# Side-chain replacements in a nanobody against a plant cytochrome P450

Target, a cytochrome P450 from Mesangiospermae: MFVAGVDTMSLTLEWAFSLLVNNPDKLHKARSEIDSHVQGHVLDDSDLTNLPYLHCIIHETLRLYPAAPLLLPHASSEDCTVGGYNIPRGTILFTNIWGIHRDPKVWEEPTTFIPERFEDVHGEREMGIKFSPFGVGRRSCPGAGMSMRMLPLALGTLIQCFEWERVGREQVEMDEHSTGVTMPKAMPLVAMCKPRSNMVNALSQI

Starting nanobody, numbered sequentially along the chain: DVQLQASGGGSVQAGGSLRLSCVASQNLSNFLFLGWYRQVPGSQRERVALILFFLIFYAGSVEGRFTISRDNAKNSIYLQMNNLKPEDSAVYYCRAIGIGDYWGQGTQVTVSS

Co-folded model of the target and the binder:
Amino acid sequence: MFVAGVDTMSLTLEWAFSLLVNNPDKLHKARSEIDSHVQGHVLDDSDLTNLPYLHCIIHETLRLYPAAPLLLPHASSEDCTVGGYNIPRGTILFTNIWGIHRDPKVWEEPTTFIPERFEDVHGEREMGIKFSPFGVGRRSCPGAGMSMRMLPLALGTLIQCFEWERVGREQVEMDEHSTGVTMPKAMPLVAMCKPRSNMVNALSQI
Amino acid sequence: DVQLQASGGGSVQAGGSLRLSCVASQNLSNFLFLGWYRQVPGSQRERVALILFFLIFYAGSVEGRFTISRDNAKNSIYLQMNNLKPEDSAVYYCRAIGIGDYWGQGTQVTVSS
Repeated sequence: MFVAGVDTMSLTLEWAFSLLVNNPDKLHKARSEIDSHVQGHVLDDSDLTNLPYLHCIIHETLRLYPAAPLLLPHASSEDCTVGGYNIPRGTILFTNIWGIHRDPKVWEEPTTFIPERFEDVHGEREMGIKFSPFGVGRRSCPGAGMSMRMLPLALGTLIQCFEWERVGREQVEMDEHSTGVTMPKAMPLVAMCKPRSNMVNALSQI
Repeated sequence: DVQLQASGGGSVQAGGSLRLSCVASQNLSNFLFLGWYRQVPGSQRERVALILFFLIFYAGSVEGRFTISRDNAKNSIYLQMNNLKPEDSAVYYCRAIGIGDYWGQGTQVTVSS
């Protein structure tokens, strides 16, 4: 039985697996990609460039469930005018990336899990402001590079090595629980897993 | 680069307990696999316990007696070893695998009958 942890990478993995368990065709597509490119070993960092669909899953997960939906808050240093409103000095400013990522003017079917929407995109920079899971400009999250390397490694290995099933027949609950800066699931993911038979030997070599 | 510092080994009589510690120079969230391995002179290094993110695996010979754990705040991995037997005598190594594959320097465990 699998229950996700408390750090931001664990939160993103929990969201990703919840989405994949509820969308088994997407899970199977990711597994097929891994199986066709990675043979005889547990996947490693050198394999990741051959797994574009896995990266699409991660990007779409972060679009729907960004690690920090309001980013880190900033206080304005001066009085200013934004959109015709006077903003006094010291006003705390939030960037609502959760709203940007779900705006129907920007995204077709914005609440639907569609990793394929990222298949023609070569990263966050090409999407600009409309996809900013770690922020943009000088105030972006300093850990974004490590997360973008470790997330596909962790997610890919878990998909490669294990069969995953829901507990019971109902879909995994996808409600958010609002906490400070992060957005964990309201109900932790609980799923059944067992090693895939074709991966037992590779896992024994670890 | 990543450094792993293993400690907590020593000599103990059969039936006793030891707790091994391994401190990483980076956050444990930077690694996918965290584990303890052991080696008897003249043999290959064998896996004792492994953490794969949220999943824990034990060698059959230690299941029920050993417990692997982690403390992310201290960047530390532990192996609680209970009901020790003479065949548990070995050098114990921690390992962390993420982008790279890193080993601790080892700590000797000696169990006398």

All structures and effects reported here were computed, not measured.

## Step 1: Phe33 to Asn, Ile99 to Trp

In the binder, CDR1's Phe33 lay against target Val42, Thr157 and Ile206, and CDR3's Ile99 against target Asp45, Arg149 and Met150. With these replaced by Asn and Trp, we'd expect much weaker binding than the starting design's. No reliable pose emerged, so the start remained the incumbent. Lost nonpolar surface at 33 or crowding at 99 could have been responsible.

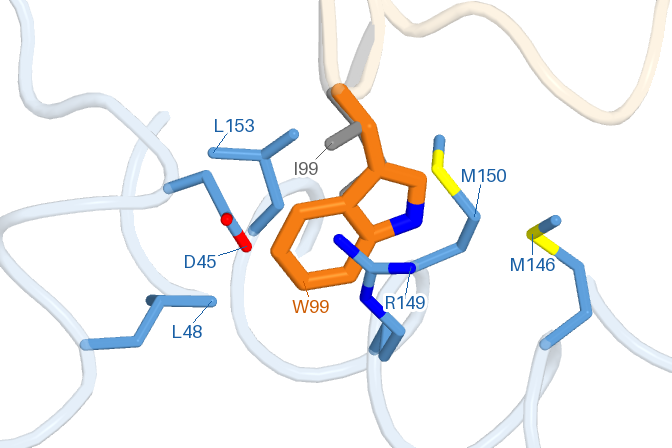
Ile99 to Trp, overlaid on the earlier pose near target Asp45, Arg149 and Met150, with the old side chain gray, the new one orange and target residues blue. Each close-up shows one of several predicted models, with close polar atoms joined by dashes; a bond that most other predictions lack is treated as absent in the text.

## Step 2: Phe31 to Leu, Leu32 to Ala

In CDR1, Phe31 only grazed target Met150, while Leu32 rested on helical Leu153, Ala154 and Thr157. Predicted binding after the two replacements was far weaker. The variant had no dependable placement and was dropped. Alanine's lone methyl may have left the helix surface uncovered.

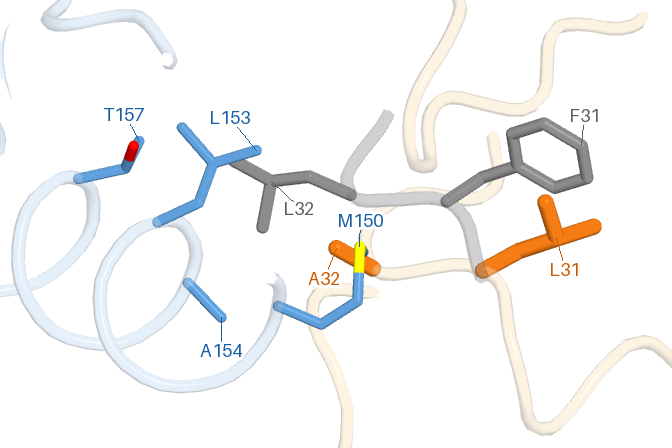
Leu32 to Ala and Phe31 to Leu, with target Met150, Leu153, Ala154 and Thr157.

## Step 3: Phe54 to Met, Leu55 to Tyr

In CDR2, Phe54 had no consistent partner, and Leu55 touched the target's strand residues Phe162 and Cys193. The Met54/Tyr55 variant was predicted to engage the target more strongly and became the incumbent.

Met54 reached target Phe2 and Cys193. Tyr55 kept leucine's partners, added Pro195 and hydrogen-bonded to the Cys193 backbone. Broader coverage of the strands plausibly outweighed a few contacts lost elsewhere, though neither replacement was tested alone.

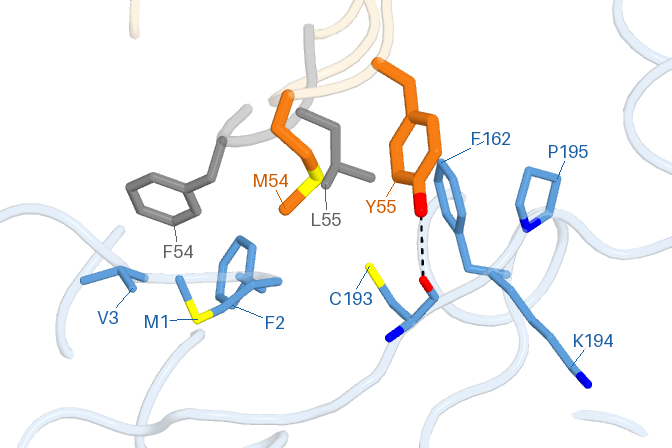
Leu55 to Tyr and Phe54 to Met, with target Phe2, Phe162, Cys193 and Pro195.

## Step 4: Leu52 to Ile, Phe53 to Met

Binder Leu52 contacted target Cys161 and Phe162, and Phe53 contacted Ala154 and Leu158. In the predictions, this pair of CDR2 replacements seemed to hurt binding, and it was discarded. The nanobody adopted a different pose, with Ile52 retaining only Phe162 and Met53 moving to Phe162 and Cys193. The original shapes may have helped seat the loop against the helix.

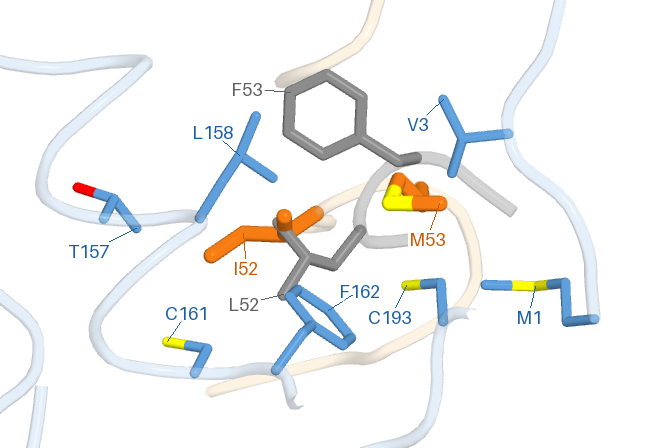
Phe53 to Met and Leu52 to Ile, with target Leu158, Cys161, Phe162 and Cys193.

## Step 5: Leu50 to Ile, Phe53 to Trp

CDR2's Leu50 brushed target Leu203, and Phe53 sat on Ala154 and Leu158. Against the target, the Ile50/Trp53 variant was predicted to perform far worse than the incumbent, which stayed. Ile50 found no stable partner, Trp53 met target Leu13, Phe17 and Leu158, and binder Phe33 lost Thr157. These contacts did not readily explain so large a drop.

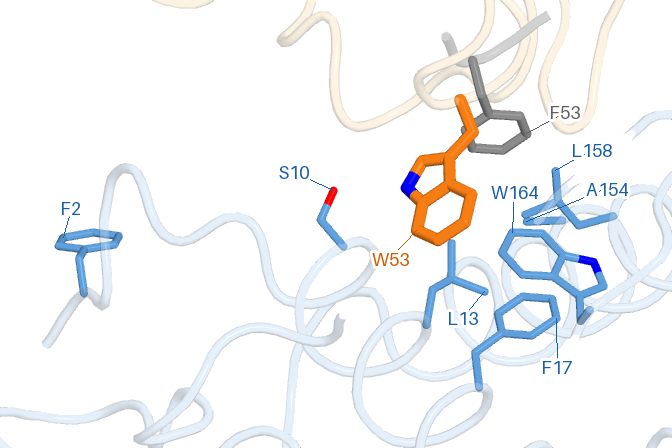
Phe53 to Trp, with target Leu13, Phe17, Ala154 and Leu158.

## Step 6: Asn30 to Asp, Leu32 to Val

Binder Asn30 skimmed target Met150, while Leu32 covered Met150, Leu153 and Ala154. Replacing them with Asp and Val greatly weakened modelled binding, and neither was kept. Asp30 still skimmed Met150, and Val32 touched Leu153, Ala154 and Thr157. Shorter, beta-branched valine may have fitted the helix less snugly, or the new charge may have been costly.

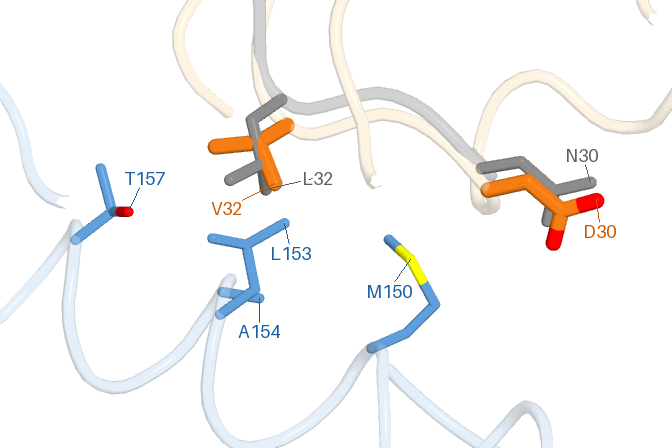
Leu32 to Val and Asn30 to Asp, with target Met150, Leu153, Ala154 and Thr157.

## Step 7: Leu32 to Ala, Ile99 to Val

Both replacements shortened binder side chains facing one target helix: Leu32 on Met150, Leu153 and Ala154, and Ile99 on Arg149 and Met150. For this variant, we'd expect binding far below the incumbent's. It yielded no trustworthy pose and was set aside. As in step 2, too little nonpolar bulk against this helix was a plausible cause.

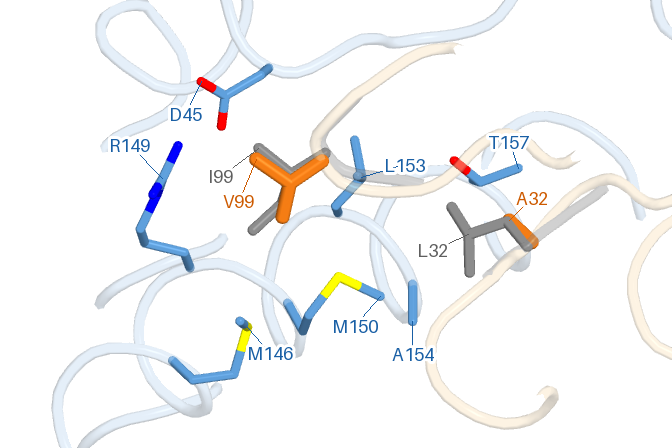
Ile99 to Val and Leu32 to Ala, overlaid on the earlier pose beside target Arg149, Met150, Leu153 and Ala154.

## Step 8: Phe33 to Tyr, Met54 to Phe

Binder Phe33 touched target Val42, Thr157, Leu203 and Ile206, while Met54 touched Phe2 and Cys193. Computed binding after the replacements was stronger, and both were carried forward.

Tyr33 kept only Ile206, but the restored Phe54 added Leu158 and Trp164 to methionine's partners. Its ring, idle in the starting design, now appeared to fill a hydrophobic patch between helix and strands. Because Tyr33 arrived with it, the credit could not be divided.

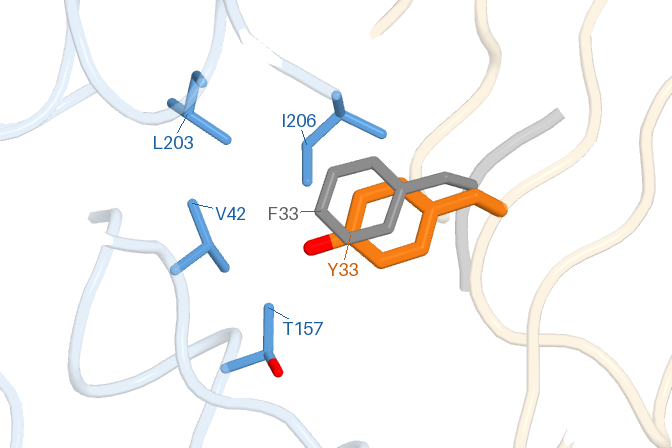
Phe33 to Tyr, with target Val42, Thr157, Leu203 and Ile206.

## Step 9: Leu50 to Tyr, Phe57 to Leu

These CDR2 residues faced the end of the target chain, Leu50 on Ile206 and Phe57 on Leu203. The Tyr50/Leu57 variant engaged the target more strongly in the predictions and took over as incumbent.

Tyr50 kept Ile206 and hydrogen-bonded to the Leu203 backbone, while binder Arg47 moved its backbone bond from target Leu203 to Ser204. Leu57 settled on Ser204, and binder Tyr55 gained Leu203. Tyrosine probably suited this spot because it can cover a nonpolar side chain while bonding to exposed backbone.

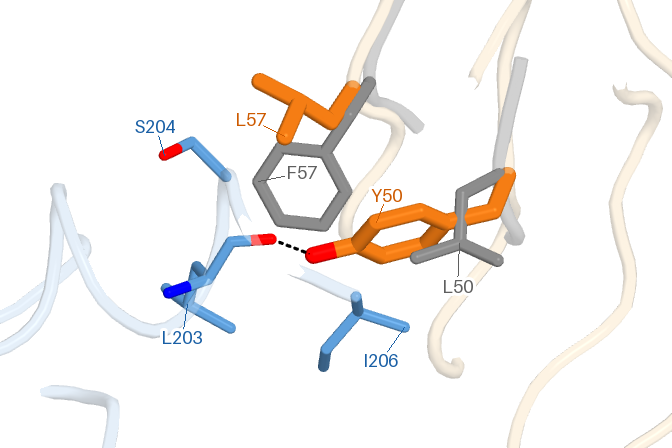
Leu50 to Tyr and Phe57 to Leu, with target Leu203, Ser204 and Ile206.

## Step 10: Leu32 to Phe, Phe54 to Ile

Binder Leu32 lay on target Leu153, Ala154 and Thr157, and Phe54 on Leu158, Phe162, Trp164 and Cys193. The replacements seemed to hurt predicted binding severely and were rejected. Without a credible pose, the cause was uncertain: a ring at 32 might have crowded the helix, and isoleucine might have underfilled the patch at 54.

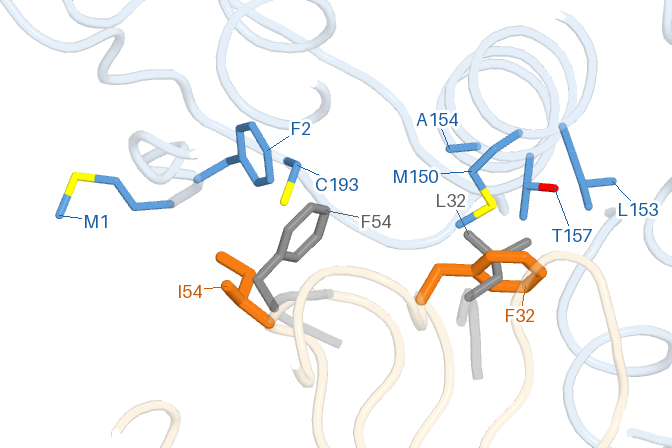
Phe54 to Ile and Leu32 to Phe, with target Phe2, Leu153, Ala154, Thr157 and Cys193.

## Step 11: Asn30 to Val, Leu32 to Phe

Binder Asn30 made glancing contact with target Met150, and Leu32 met Leu153, Ala154 and Thr157. The Val30/Phe32 variant performed far worse than the incumbent in the modelling and was dropped. Again no pose was reliable. Phe32 was common to this step and the previous one, suggesting that extra bulk fitted poorly there.

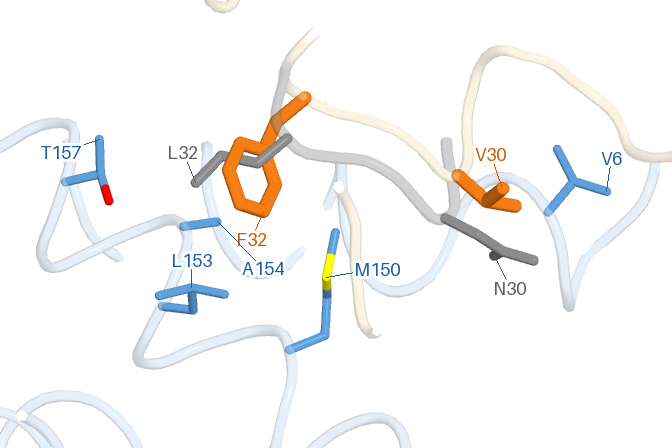
Leu32 to Phe and Asn30 to Val, with target Met150, Leu153, Ala154 and Thr157.

## Step 12: Phe31 to Asp, Ile99 to Gln

Binder Phe31 lightly touched target Met150, while Ile99 leaned on Arg149 and Met150. The two polar replacements weakened predicted binding, so the incumbent stood. Asp31 had no lasting contact, Gln99 kept only Met150, and binder Leu32 traded Thr157 for Met150. A new hydrogen bond from binder Asn30 to the target's Ser147 backbone apparently did not make up for the lost nonpolar contact.

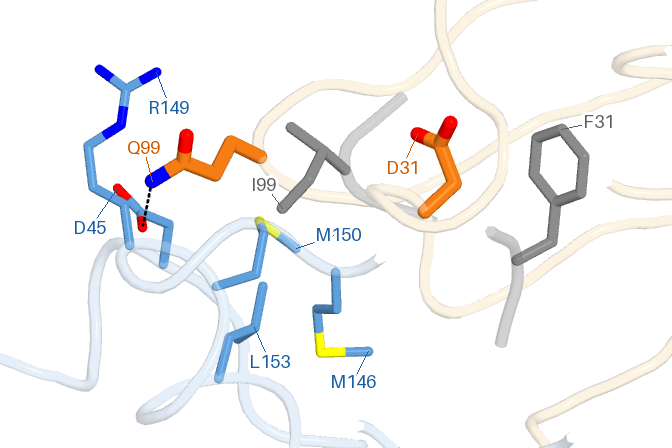
Ile99 to Gln and Phe31 to Asp, with target Met146, Arg149 and Met150.

## Step 13: Phe53 to Met, Tyr55 to Leu

Binder Phe53 spanned target Leu13, Ala154 and Leu158, and Tyr55 spanned Phe162, Pro195 and Leu203. With Met and Leu in their places, we'd expect much weaker binding, and the incumbent was retained. Met53 lost Leu13 and Leu55 held only Phe162, while binder Tyr50 and Leu57 lost their packing on Ile206 and Ser204. The rings had probably bridged target segments that the slimmer side chains could not.

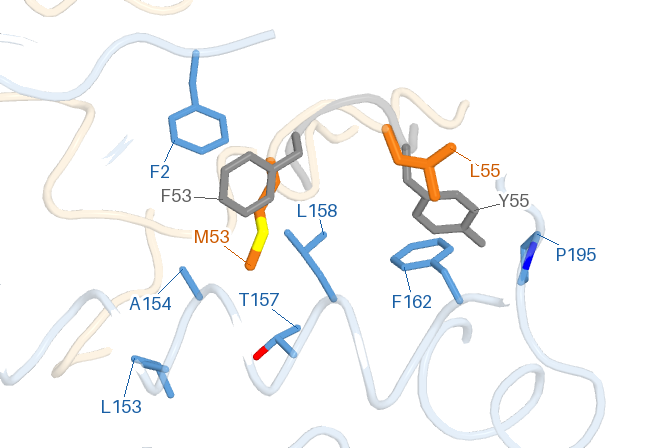
Phe53 to Met and Tyr55 to Leu, with target Ala154, Leu158, Phe162 and Pro195.

## Step 14: Ser29 to Tyr, Phe53 to Trp

CDR1's Ser29 just reached target Met9, and Phe53 contacted Leu13, Ala154 and Leu158. Predicted binding after the replacements was about the same, leaving the incumbent in place. Tyr29 lay against target Asp7, and Trp53 against Ser10, Leu13 and Leu158. Tryptophan was thus tolerated here, suggesting that the drop in step 5 depended on Ile50 or on that earlier design's other residues.

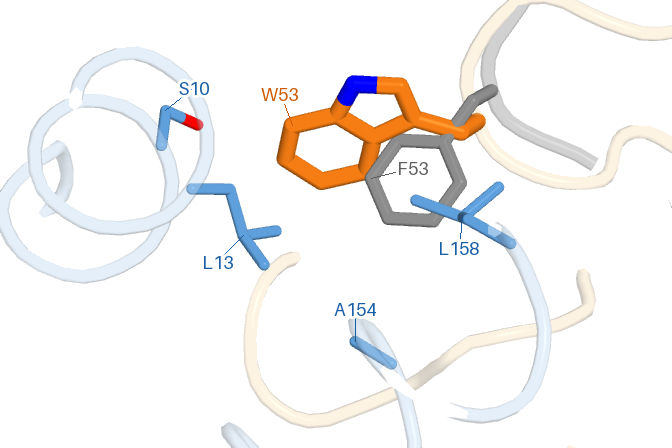
Phe53 to Trp, with target Ser10, Leu13, Ala154 and Leu158.

## Step 15: Leu34 to Val, Tyr50 to Leu

CDR1's Leu34 had no regular target contact, whereas Tyr50 touched Ile206 and bonded to the Leu203 backbone. The Val34/Leu50 variant was predicted to engage the target less strongly and was not adopted.

Leu50 kept Ile206 but could not form the bond. Binder Arg47 bonded to the Leu203 and Ile206 backbones, and Tyr55 lost Leu203. This supported a role for the Tyr50 hydroxyl, although Val34, still out of contact, could have acted indirectly.

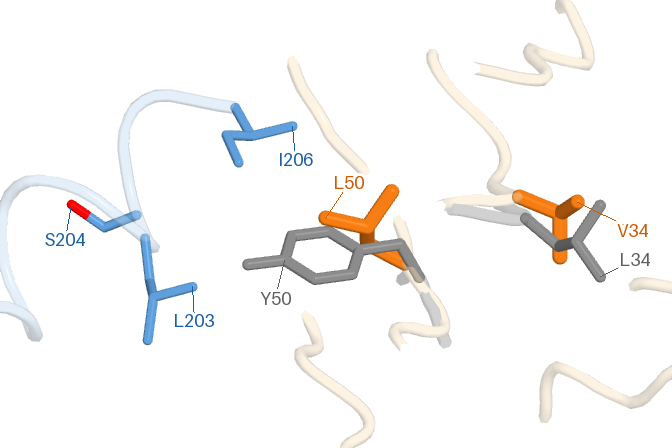
Tyr50 to Leu and Leu34 to Val, with target Leu203, Ser204 and Ile206.

## Step 16: Leu32 to Ile, Phe54 to Asn

Binder Leu32 covered target Leu153, Ala154 and Thr157, and Phe54 covered Leu158, Phe162, Trp164 and Cys193. This pair seemed to hurt modelled binding badly and was discarded. No convincing pose formed. A small amide was probably a poor match for the hydrophobic patch, and isoleucine's different branching may have added to the cost.

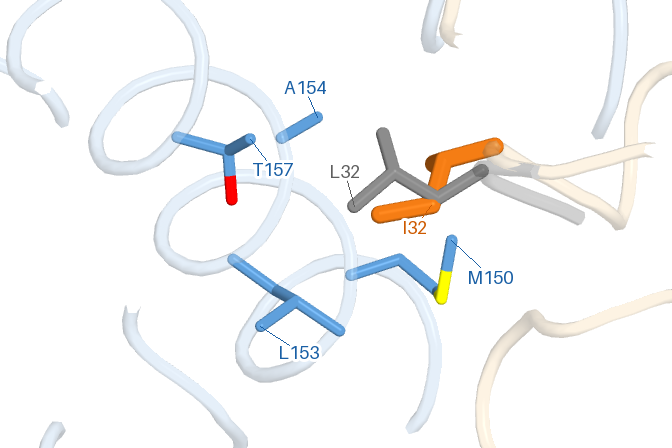
Leu32 to Ile, overlaid on the earlier pose beside target Leu153, Ala154 and Thr157.

## Step 17: Phe54 to Gln, Gly98 to Leu

Binder Phe54 occupied the patch around target Trp164, and CDR3's Gly98 grazed Met150 and Leu153. The Gln54/Leu98 variant was predicted to perform far worse than the incumbent, which stayed.

The pose shifted. Gln54 left the patch for target Phe2 and the Val3 backbone, while Leu98 met Met9, Met150, Leu153 and Ala154. Binder Arg47 and Tyr50 lost their hydrogen bonds. The new contacts apparently came at the expense of more useful ones.

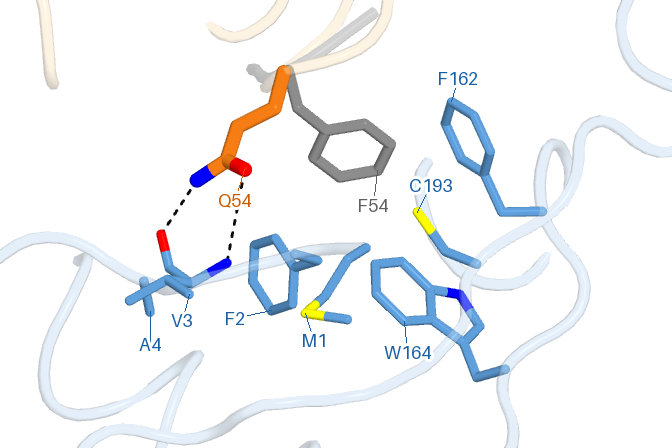
Phe54 to Gln, with target Phe2, Val3, Phe162, Trp164 and Cys193.

## Step 18: Phe53 to Thr, Leu57 to Arg

Binder Phe53 rested on target Leu13, Ala154 and Leu158, and Leu57 on Ser204. Replacing them with Thr and Arg sharply weakened predicted binding, and neither was kept. Thr53 held only Leu158, Arg57 found no steady partner, and binder Tyr50 lost both its contacts. Threonine was probably too small to span the helices, and the grip on the target's chain end also appeared to loosen.

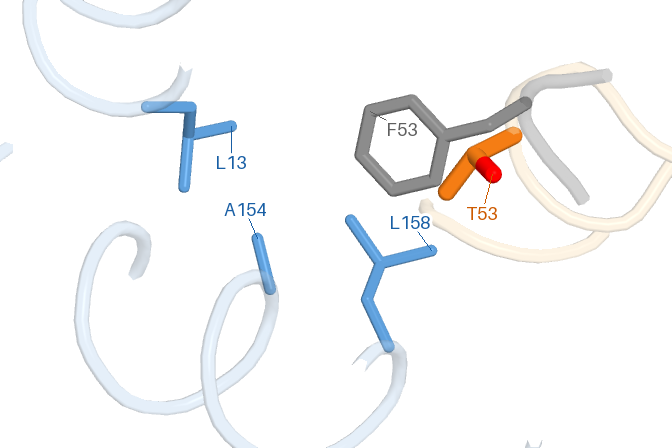
Phe53 to Thr, with target Leu13, Ala154 and Leu158.

## The final design and what the target wants

The best design came from step 9. It carried Phe33 to Tyr, Leu50 to Tyr, Leu55 to Tyr and Phe57 to Leu, with position 54 back at Phe. Its interface was confidently modelled, and its predicted binding was far stronger than the start's.

Final sequence: DVQLQASGGGSVQAGGSLRLSCVASQNLSNFLYLGWYRQVPGSQRERVAYILFFYILYAGSVEGRFTISRDNAKNSIYLQMNNLKPEDSAVYYCRAIGIGDYWGQGTQVTVSS

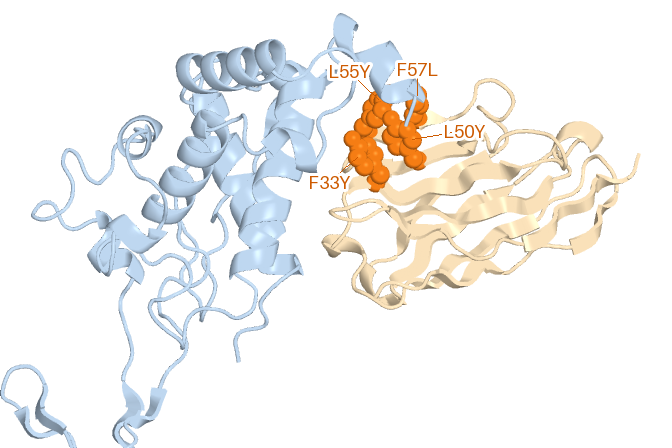
The final complex, with the target pale blue, the binder pale orange and side chains that differ from the start as orange spheres.

The predictions favored a largely hydrophobic interface centered on CDR2, though paired replacements left each position's share an inference. They favored aromatic rings at binder position 53, against target Leu13, Ala154 and Leu158; at 54, against Leu158, Phe162, Trp164 and Cys193; and at 55, against Phe162, Pro195 and Leu203. Binder Leu52 supported these by covering Thr157 and Phe162.

Along the target helix from Arg149 to Thr157, they favored medium aliphatic side chains, binder Leu32 and Ile99. At the target's chain end, they favored packing combined with backbone hydrogen bonds: binder Tyr50 bonded to Leu203, framework Arg47 to Ser204 and framework Tyr37 to Ile206, with Tyr33 and Leu57 packing alongside.

The predictions argued against replacing binder Leu32, since every variant with Ala, Val, Ile or Phe there fared far worse. They also disfavored replacing Ile99, removing the rings at 53 to 55 or the tyrosine at 50, and putting small or polar side chains against the hydrophobic patches.